# Side-chain choices in a nanobody against a DUF1488 protein

The target is a DUF1488 domain-containing protein from Methylobacteriaceae.

Target sequence: MSETIQDDFARYTFTVYPPPVPGLPWLSVCIGPDGYVLDSEAFATQAEAMTVTQKAQEVLLASIVRKCRRPADALMH

Starting nanobody, numbered sequentially along the chain: QVQLVESGGGLVQPGGSLRLSCVDSRSSVRLQLDNWYRQAPGKERELVAALVNDGNIYYADSVKGRFTISRDNAKNTVYLQMRDLKPEDTAVYYCNLIRLLKNEEAPWGQGTQVTVSS

In silico complex, binder last:
């Protein structure tokens, strides 16, 4: 049960990239289970990029936990 | 800006079925939480079903086993398949899509009316 939860979450990879040159934004990239970029978004600051990315990972983990458990045992908010 | 268009509502008898559709006008959004809400007259809007990409993550107890949420990425469309409809399901149904990396709520659409009358 618990190893299934970790395996499903590990199928998504999140990386926050610093600007390649001054003046460009921070970039958050999610690579999905098929190995391709599932989504990406630009942020003005490192803090914003990290916070939004961490929140996205938390929501995704909650989804995976519900999927691996009975639907009636959905993760509480 | 995201614009969501709900459709597929109507008047049905108890026990009937409807499939609601929600079309996202954006070209592509991949990491997102797809939601269906409903609001009956005089009540607060309530979450009915939610989906992250390929999985079902939540159904309200009142609809479990009767409703199914799904997504067709090729059409940028989220569906709510409703079966065994009851008068208590009468409401305006709204879809809501949240891009997880954007941390912004999409504007609510107009919704689609579902009326179940005996």
């Amino acid at each position: 049960m618990s190893e299934t939860i970790q395996d499903d979450f590990a199928r998504y990879t999140f990386t926050v990239y610093p600007p390649p040159v001054p003046g460009l934004p921070w970039l958050s990239v999610c690579i999905g289970p098929d190995g391709y970029v599932l989504d990406s978004e630009a942020f003005a600051t490192q803090a914003e990029a990290m916070t939004v990315t961490q929140k996205a990972q938390e929501v995704l983990l909650a989804s995976i936990v519900r999927k691996c458990r009975r639907p009636a045992d959905a993760l509480m908010h | 800006q995201v614009q969501l268009v709900e459709s597929g509502g109507g008047l049905v008898q108890p026990g009937g079925s409807l499939r609601l559709s929600c079309v996202d006008s954006r070209s592509s959004v991949r990491l997102q939480l797809d939601n269906w809400y409903r609001q009956a007259p005089g009540k607060e809007r309530e979450l009915v079903a939610a989906l992250v990409n390929d999985g079902n993550i939540y159904y309200a107890d009142s609809v479990k086993g009767r409703f199914t949420i799904s997504r067709d990425n090729a059409k940028n469309t989220v569906y709510l398949q409703m079966r065994d409809l009851k008068p208590e399901d009468t409401a305006v149904y709204y879809c809501n899509l949240i891009r997880l990396l954007k941390n912004e709520e999409a504007p609510w659409g107009q919704g689609t009316q579902v009326t179940v009358s005996s």

All structures and binding effects here are computed, and none has been tested experimentally.

1. The binder mutation p.Leu100Phe replaces a CDR3 leucine that rests against target Ala56 and Val59. Predicted affinity decreases sharply. No reliable binding pose emerges, suggesting that this patch of helix cannot accommodate a rigid aromatic ring.

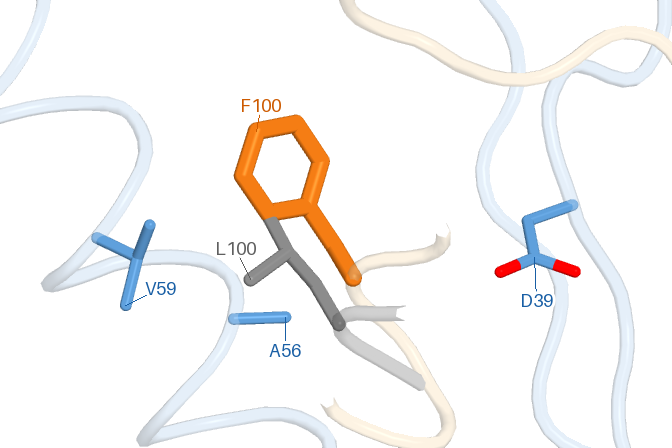
Binder p.Leu100Phe, with the old side chain gray, the new one orange, and target Asp39, Ala56 and Val59 blue. Dashes in these pictures mark polar contacts in a single prediction; the text goes by what most predictions agree on, which may be fewer bonds.

2. This candidate combines p.Leu31Val and p.Arg99Met. In CDR1, Leu31 contacts target Phe14, Cys30, Leu38 and Asp39; in CDR3, Arg99 forms salt bridges with target Asp39 and Glu41 and a hydrogen bond to the Ser40 backbone. The pair comes out far behind in the prediction. Its placement is uncertain; valine may be too short for the hydrophobic patch, but neither mutation is isolated.

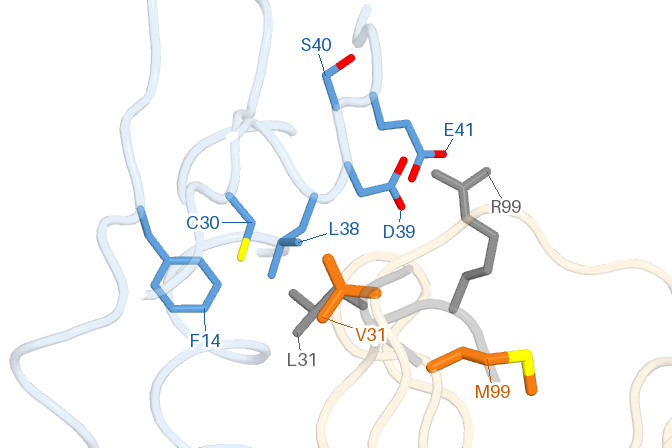
Mutations p.Leu31Val and p.Arg99Met near target Phe14, Cys30, Asp39 and Glu41.

3. With p.Leu101Gly, CDR3 loses a side chain lying against target Phe14, Asp39 and Ser40. This is predicted to be highly damaging. The binder has no settled position, probably because glycine both removes packing and loosens the loop.

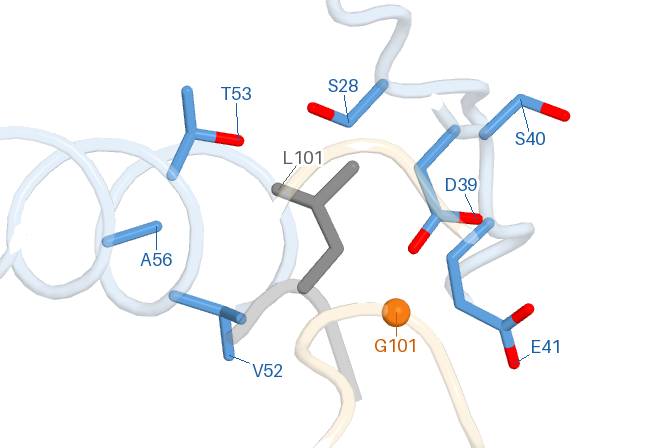
Mutation p.Leu101Gly beside target Ser28, Asp39, Ser40 and Glu41.

4. CDR2 receives p.Asp54Ser and p.Ile57His. Asp54 has no consistent partner, while Ile57 grazes target Ser63 and Arg66. The candidate underperforms in silico. It yields no dependable pose, which these sparse contacts do not explain.

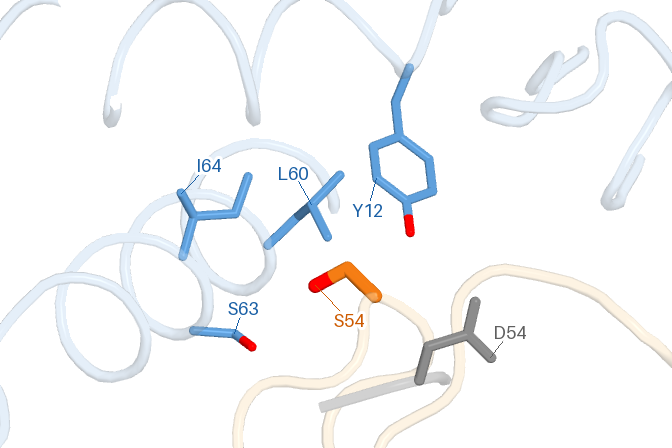
Mutation p.Asp54Ser with target Tyr12, Leu60, Ser63 and Ile64.

5. Next come p.Arg30Glu, p.Leu31Ile, p.Arg99Tyr and p.Asn103Asp. Binder Arg30 touches target Asp39, Leu31 the target's Phe14 patch, Arg99 its Asp39 and Glu41, and Asn103 its Val52. Predicted affinity decreases greatly, so the starting design remains the running best. No clear pose results. Removing two positive charges and adding two negative ones plausibly causes repulsion from the acidic strand, though individual effects are unresolved.

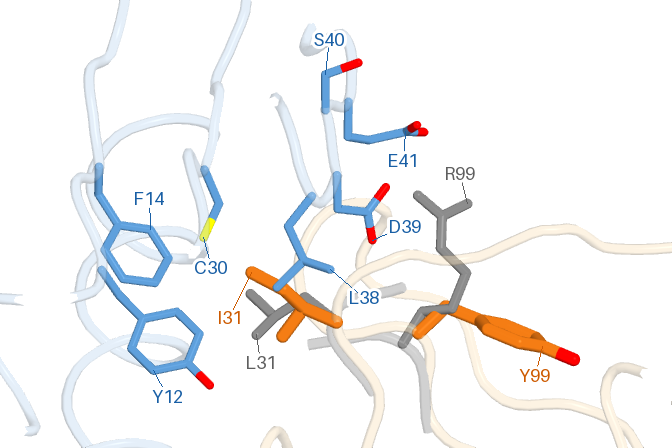
Mutations p.Leu31Ile and p.Arg99Tyr near target Phe14, Leu38, Asp39 and Glu41.

6. On its own, p.Arg99Ile removes the binder arginine paired with target Asp39 and Glu41. It is predicted to be advantageous and is carried forward. Ile99 only brushes Asp39, but binder Arg30 takes over the Glu41 salt bridge and the hydrogen bond to the target's Ser40 backbone. This handover may make Arg99 dispensable, even though binder Leu101 loses target Phe14 and binder Lys102 loses its bridge to Glu41.

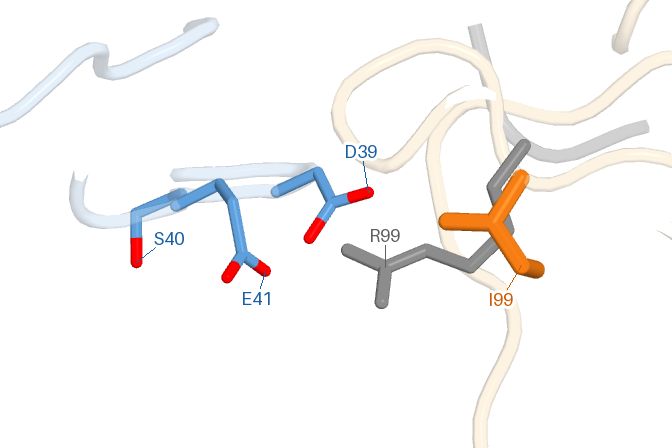
Mutation p.Arg99Ile beside target Asp39, Ser40 and Glu41.

7. The mutation p.Asn103Thr alters a CDR3 residue that now lightly touches target Lys55. In the prediction it comes out behind the running best. The pose shifts and threonine skims target Val52, but such marginal contacts offer no clear explanation.

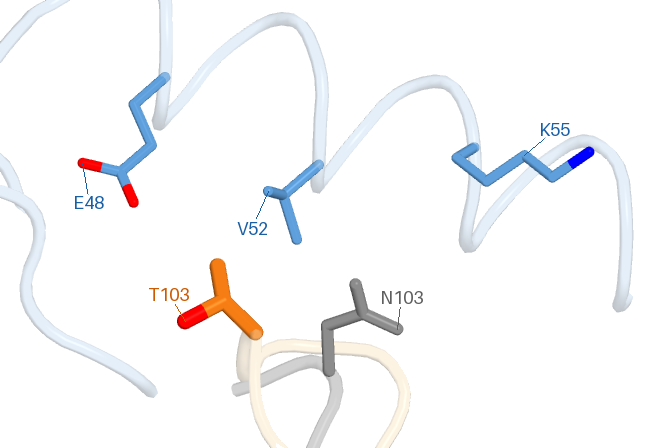
Mutation p.Asn103Thr with target Glu48, Val52 and Lys55.

8. In CDR2, p.Gly55Pro replaces a glycine whose backbone hydrogen-bonds to target Ser63. The change is predicted to be severely damaging. The binder cannot be placed reliably; proline restricts the backbone and lacks an amide hydrogen, either of which could disrupt that bond.

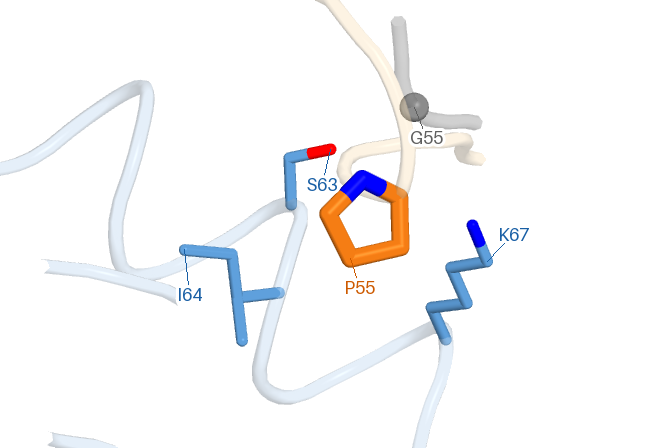
Mutation p.Gly55Pro near target Ser63, Ile64 and Lys67.

9. Here p.Leu31Glu accompanies p.Asn56Phe. Binder Leu31 sits among target Phe14, Cys30, Leu38, Asp39 and Leu60, its backbone bonding to Asp39, while binder Asn56 grazes target Ser63, Arg66 and Lys67. The candidate underperforms heavily in silico. Its pose is unresolved. Burying a carboxylate beside Asp39 is a likely cost, although the phenylalanine may contribute.

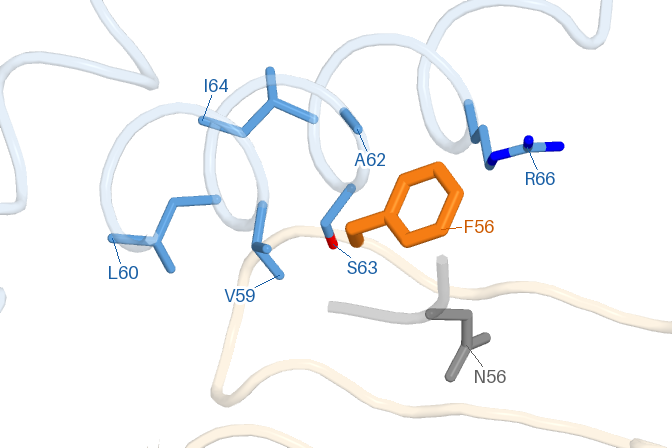
Mutation p.Asn56Phe alongside target Leu60, Ser63 and Arg66.

10. The mutation p.Val52Tyr enlarges a CDR2 side chain nestled against target Leu60 and Ser63. Predicted affinity decreases steeply. No convincing complex forms, perhaps because a broad, stiff ring crowds the helix.

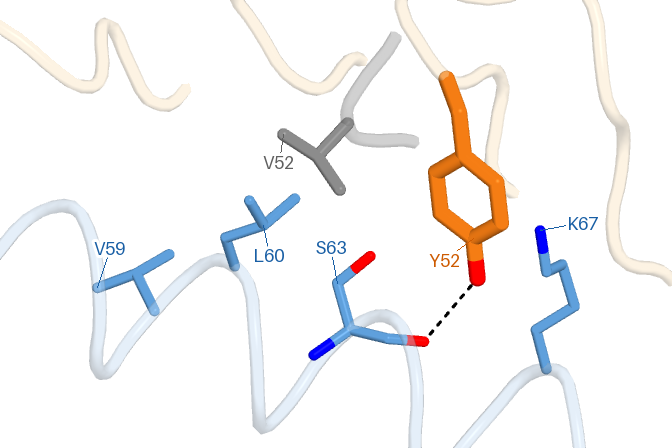
Binder p.Val52Tyr with target Val59, Leu60, Ser63 and Lys67.

11. This candidate carries p.Val52Leu, p.Asn56Asp, p.Ile57Thr and p.Ala106Asp. Binder Val52 contacts target Leu60 and Ser63, and Asn56 skims the same helix. Binder Ile57 rests on Ser63 and bonds through its backbone to target Arg66; Ala106 has no stable partner. The combination outperforms in silico and becomes the running best. In a shifted pose, Leu52 meets target Leu60, Asp56 forms a salt bridge with target Lys67, Thr57 brushes that lysine, and Asp106 stays unengaged. Binder Leu33, Leu47 and Leu100 gain target Ser63, Arg66 and Leu60, respectively, while Leu31 loses target Leu38. Charge pairing and broader helix coverage may explain the gain, but credit belongs to the set.

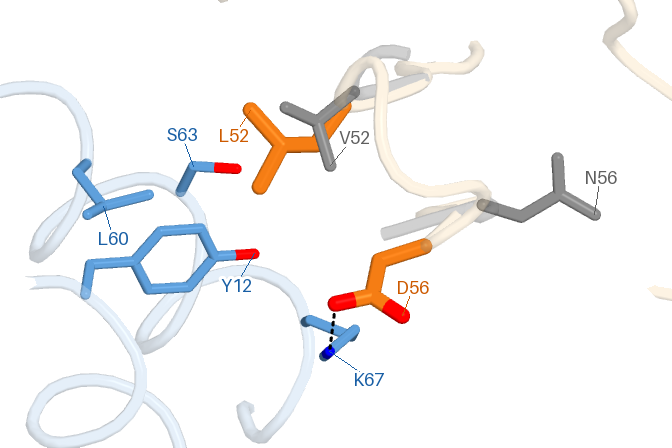
Mutations p.Asn56Asp and p.Val52Leu near target Tyr12, Leu60, Ser63 and Lys67.

12. Now p.Leu52Tyr is paired with p.Leu101Pro. Binder Leu52 touches target Leu60, and Leu101 spans target Phe14, Ser28, Asp39, Ser40 and Glu41. The prediction puts this candidate far behind. It has no trustworthy pose, and both mutations are suspect: tyrosine has already fared poorly here, and proline sacrifices leucine's reach.

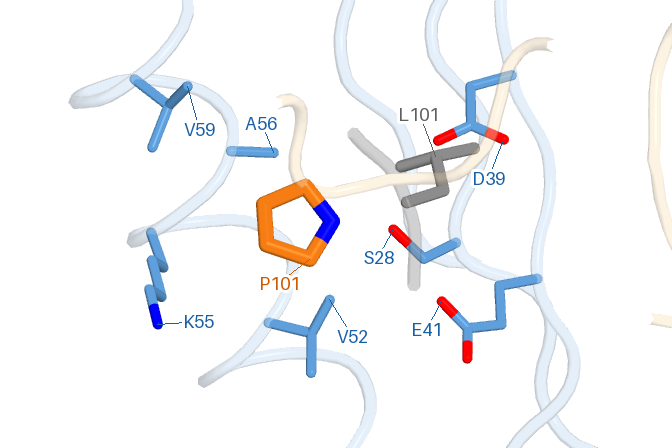
Mutation p.Leu101Pro among target Ser28, Asp39, Glu41 and Ala56.

13. In CDR1, p.Leu33Trp replaces a leucine lying against target Ser63. This is predicted to be strongly damaging. The binding mode becomes uncertain, possibly because the indole needs more room than the helix leaves.

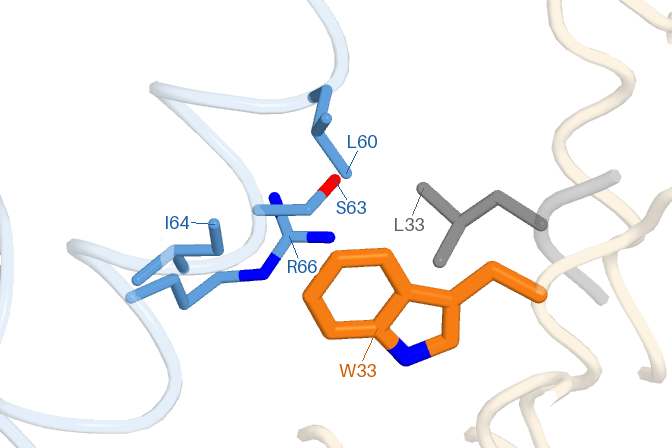
Mutation p.Leu33Trp beside target Leu60, Ser63, Ile64 and Arg66.

14. Together, p.Leu100Val and p.Leu101Val shorten neighboring CDR3 leucines. The first contacts target Val59 and Leu60, the second the target strands around Phe14 and Asp39. Predicted affinity decreases markedly. No pose is well supported; shorter, beta-branched side chains may fail to reach these surfaces, although their separate costs are unknown.

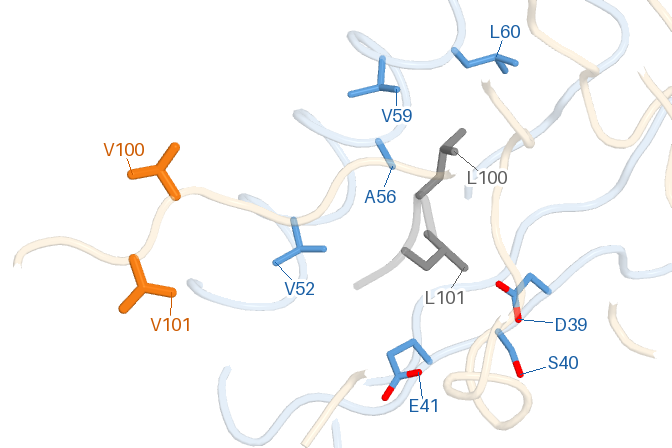
Mutations p.Leu100Val and p.Leu101Val near target Asp39, Glu41, Val59 and Leu60.

15. The binder next receives p.Asp34Asn and p.Lys102Ser. Asp34 makes no lasting target contact, whereas Lys102 lies against target Glu41. The pair comes out ahead in the prediction and is kept. Asn34 remains unengaged, Ser102 grazes target Val52, and binder Asn103 trades packing against target Lys55 for a hydrogen bond to Glu48. That bond may help, but neither mutation is tested alone.

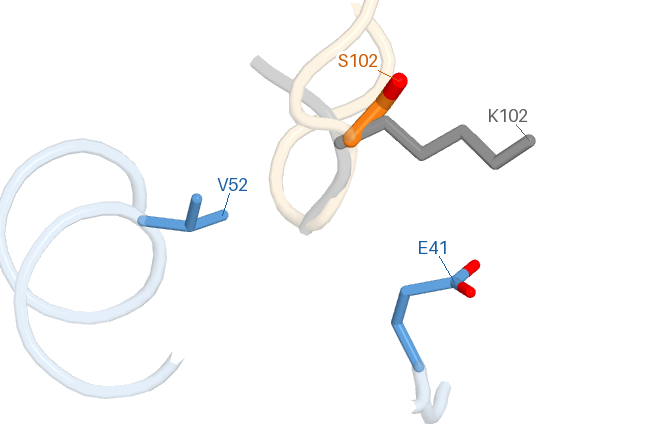
Mutation p.Lys102Ser with target Glu41 and Val52.

16. The mutation p.Leu52Arg puts a charge where the binder leucine meets target Leu60. Predicted affinity increases, and the mutation is retained. Arginine keeps the Leu60 contact and adds hydrogen bonds to target Tyr12 and Ser63. Its flexible stem probably fits where tyrosine's ring does not, letting the tip reach polar partners.

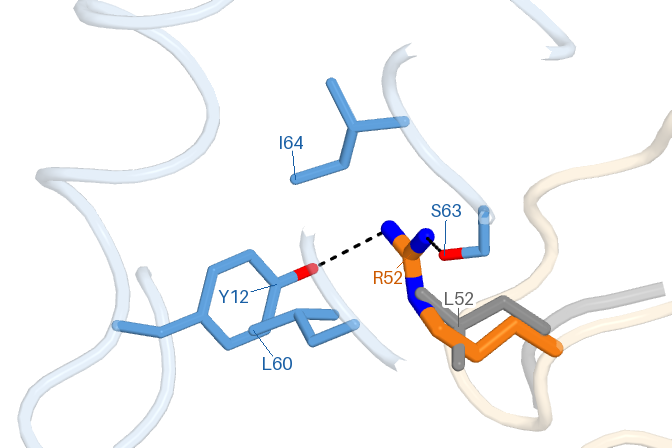
Mutation p.Leu52Arg beside target Tyr12, Leu60, Ser63 and Ile64.

The overall best is candidate 16, far ahead of the start in the prediction. It carries p.Asp34Asn, p.Val52Arg, p.Asn56Asp, p.Ile57Thr, p.Arg99Ile, p.Lys102Ser and p.Ala106Asp, and its interface is modeled with confidence.

Final sequence: QVQLVESGGGLVQPGGSLRLSCVDSRSSVRLQLNNWYRQAPGKERELVAALRNDGDTYYADSVKGRFTISRDNAKNTVYLQMRDLKPEDTAVYYCNLIILLSNEEDPWGQGTQVTVSS

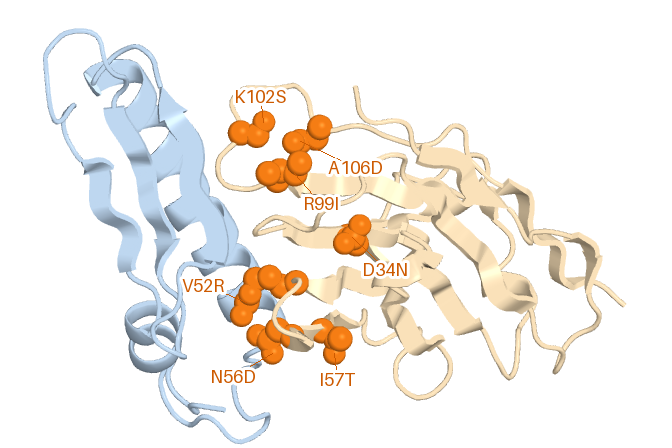
The final complex, with the target pale blue, the binder pale orange and side chains that differ from the start as orange spheres.

For this target, the predictions favor leucines at binder positions 31, 100 and 101. Leu31 and Leu101 cover the target strands around Phe14 and Asp39, while Leu100 meets its helix at Ala56, Val59 and Leu60. Further along that helix, binder Leu33 rests on Ser63, and binder Leu47 and Tyr58 on Arg66.

Around this core, the favored design supplies complementary polar groups: Arg30 for target Asp39 and Glu41, Asp56 for target Lys67, Asn103 for target Glu48, and a long, flexible Arg52 for target Tyr12 and Ser63. With Arg30 serving the acidic strand, isoleucine is preferred to arginine at binder position 99.

The predictions argue against aromatic rings at binder positions 33, 52 and 100, proline at 55, glycine at 101 and threonine at 103. Combined mutations also suggest avoiding shorter replacements for the core leucines and negative charges facing the target's acidic strand.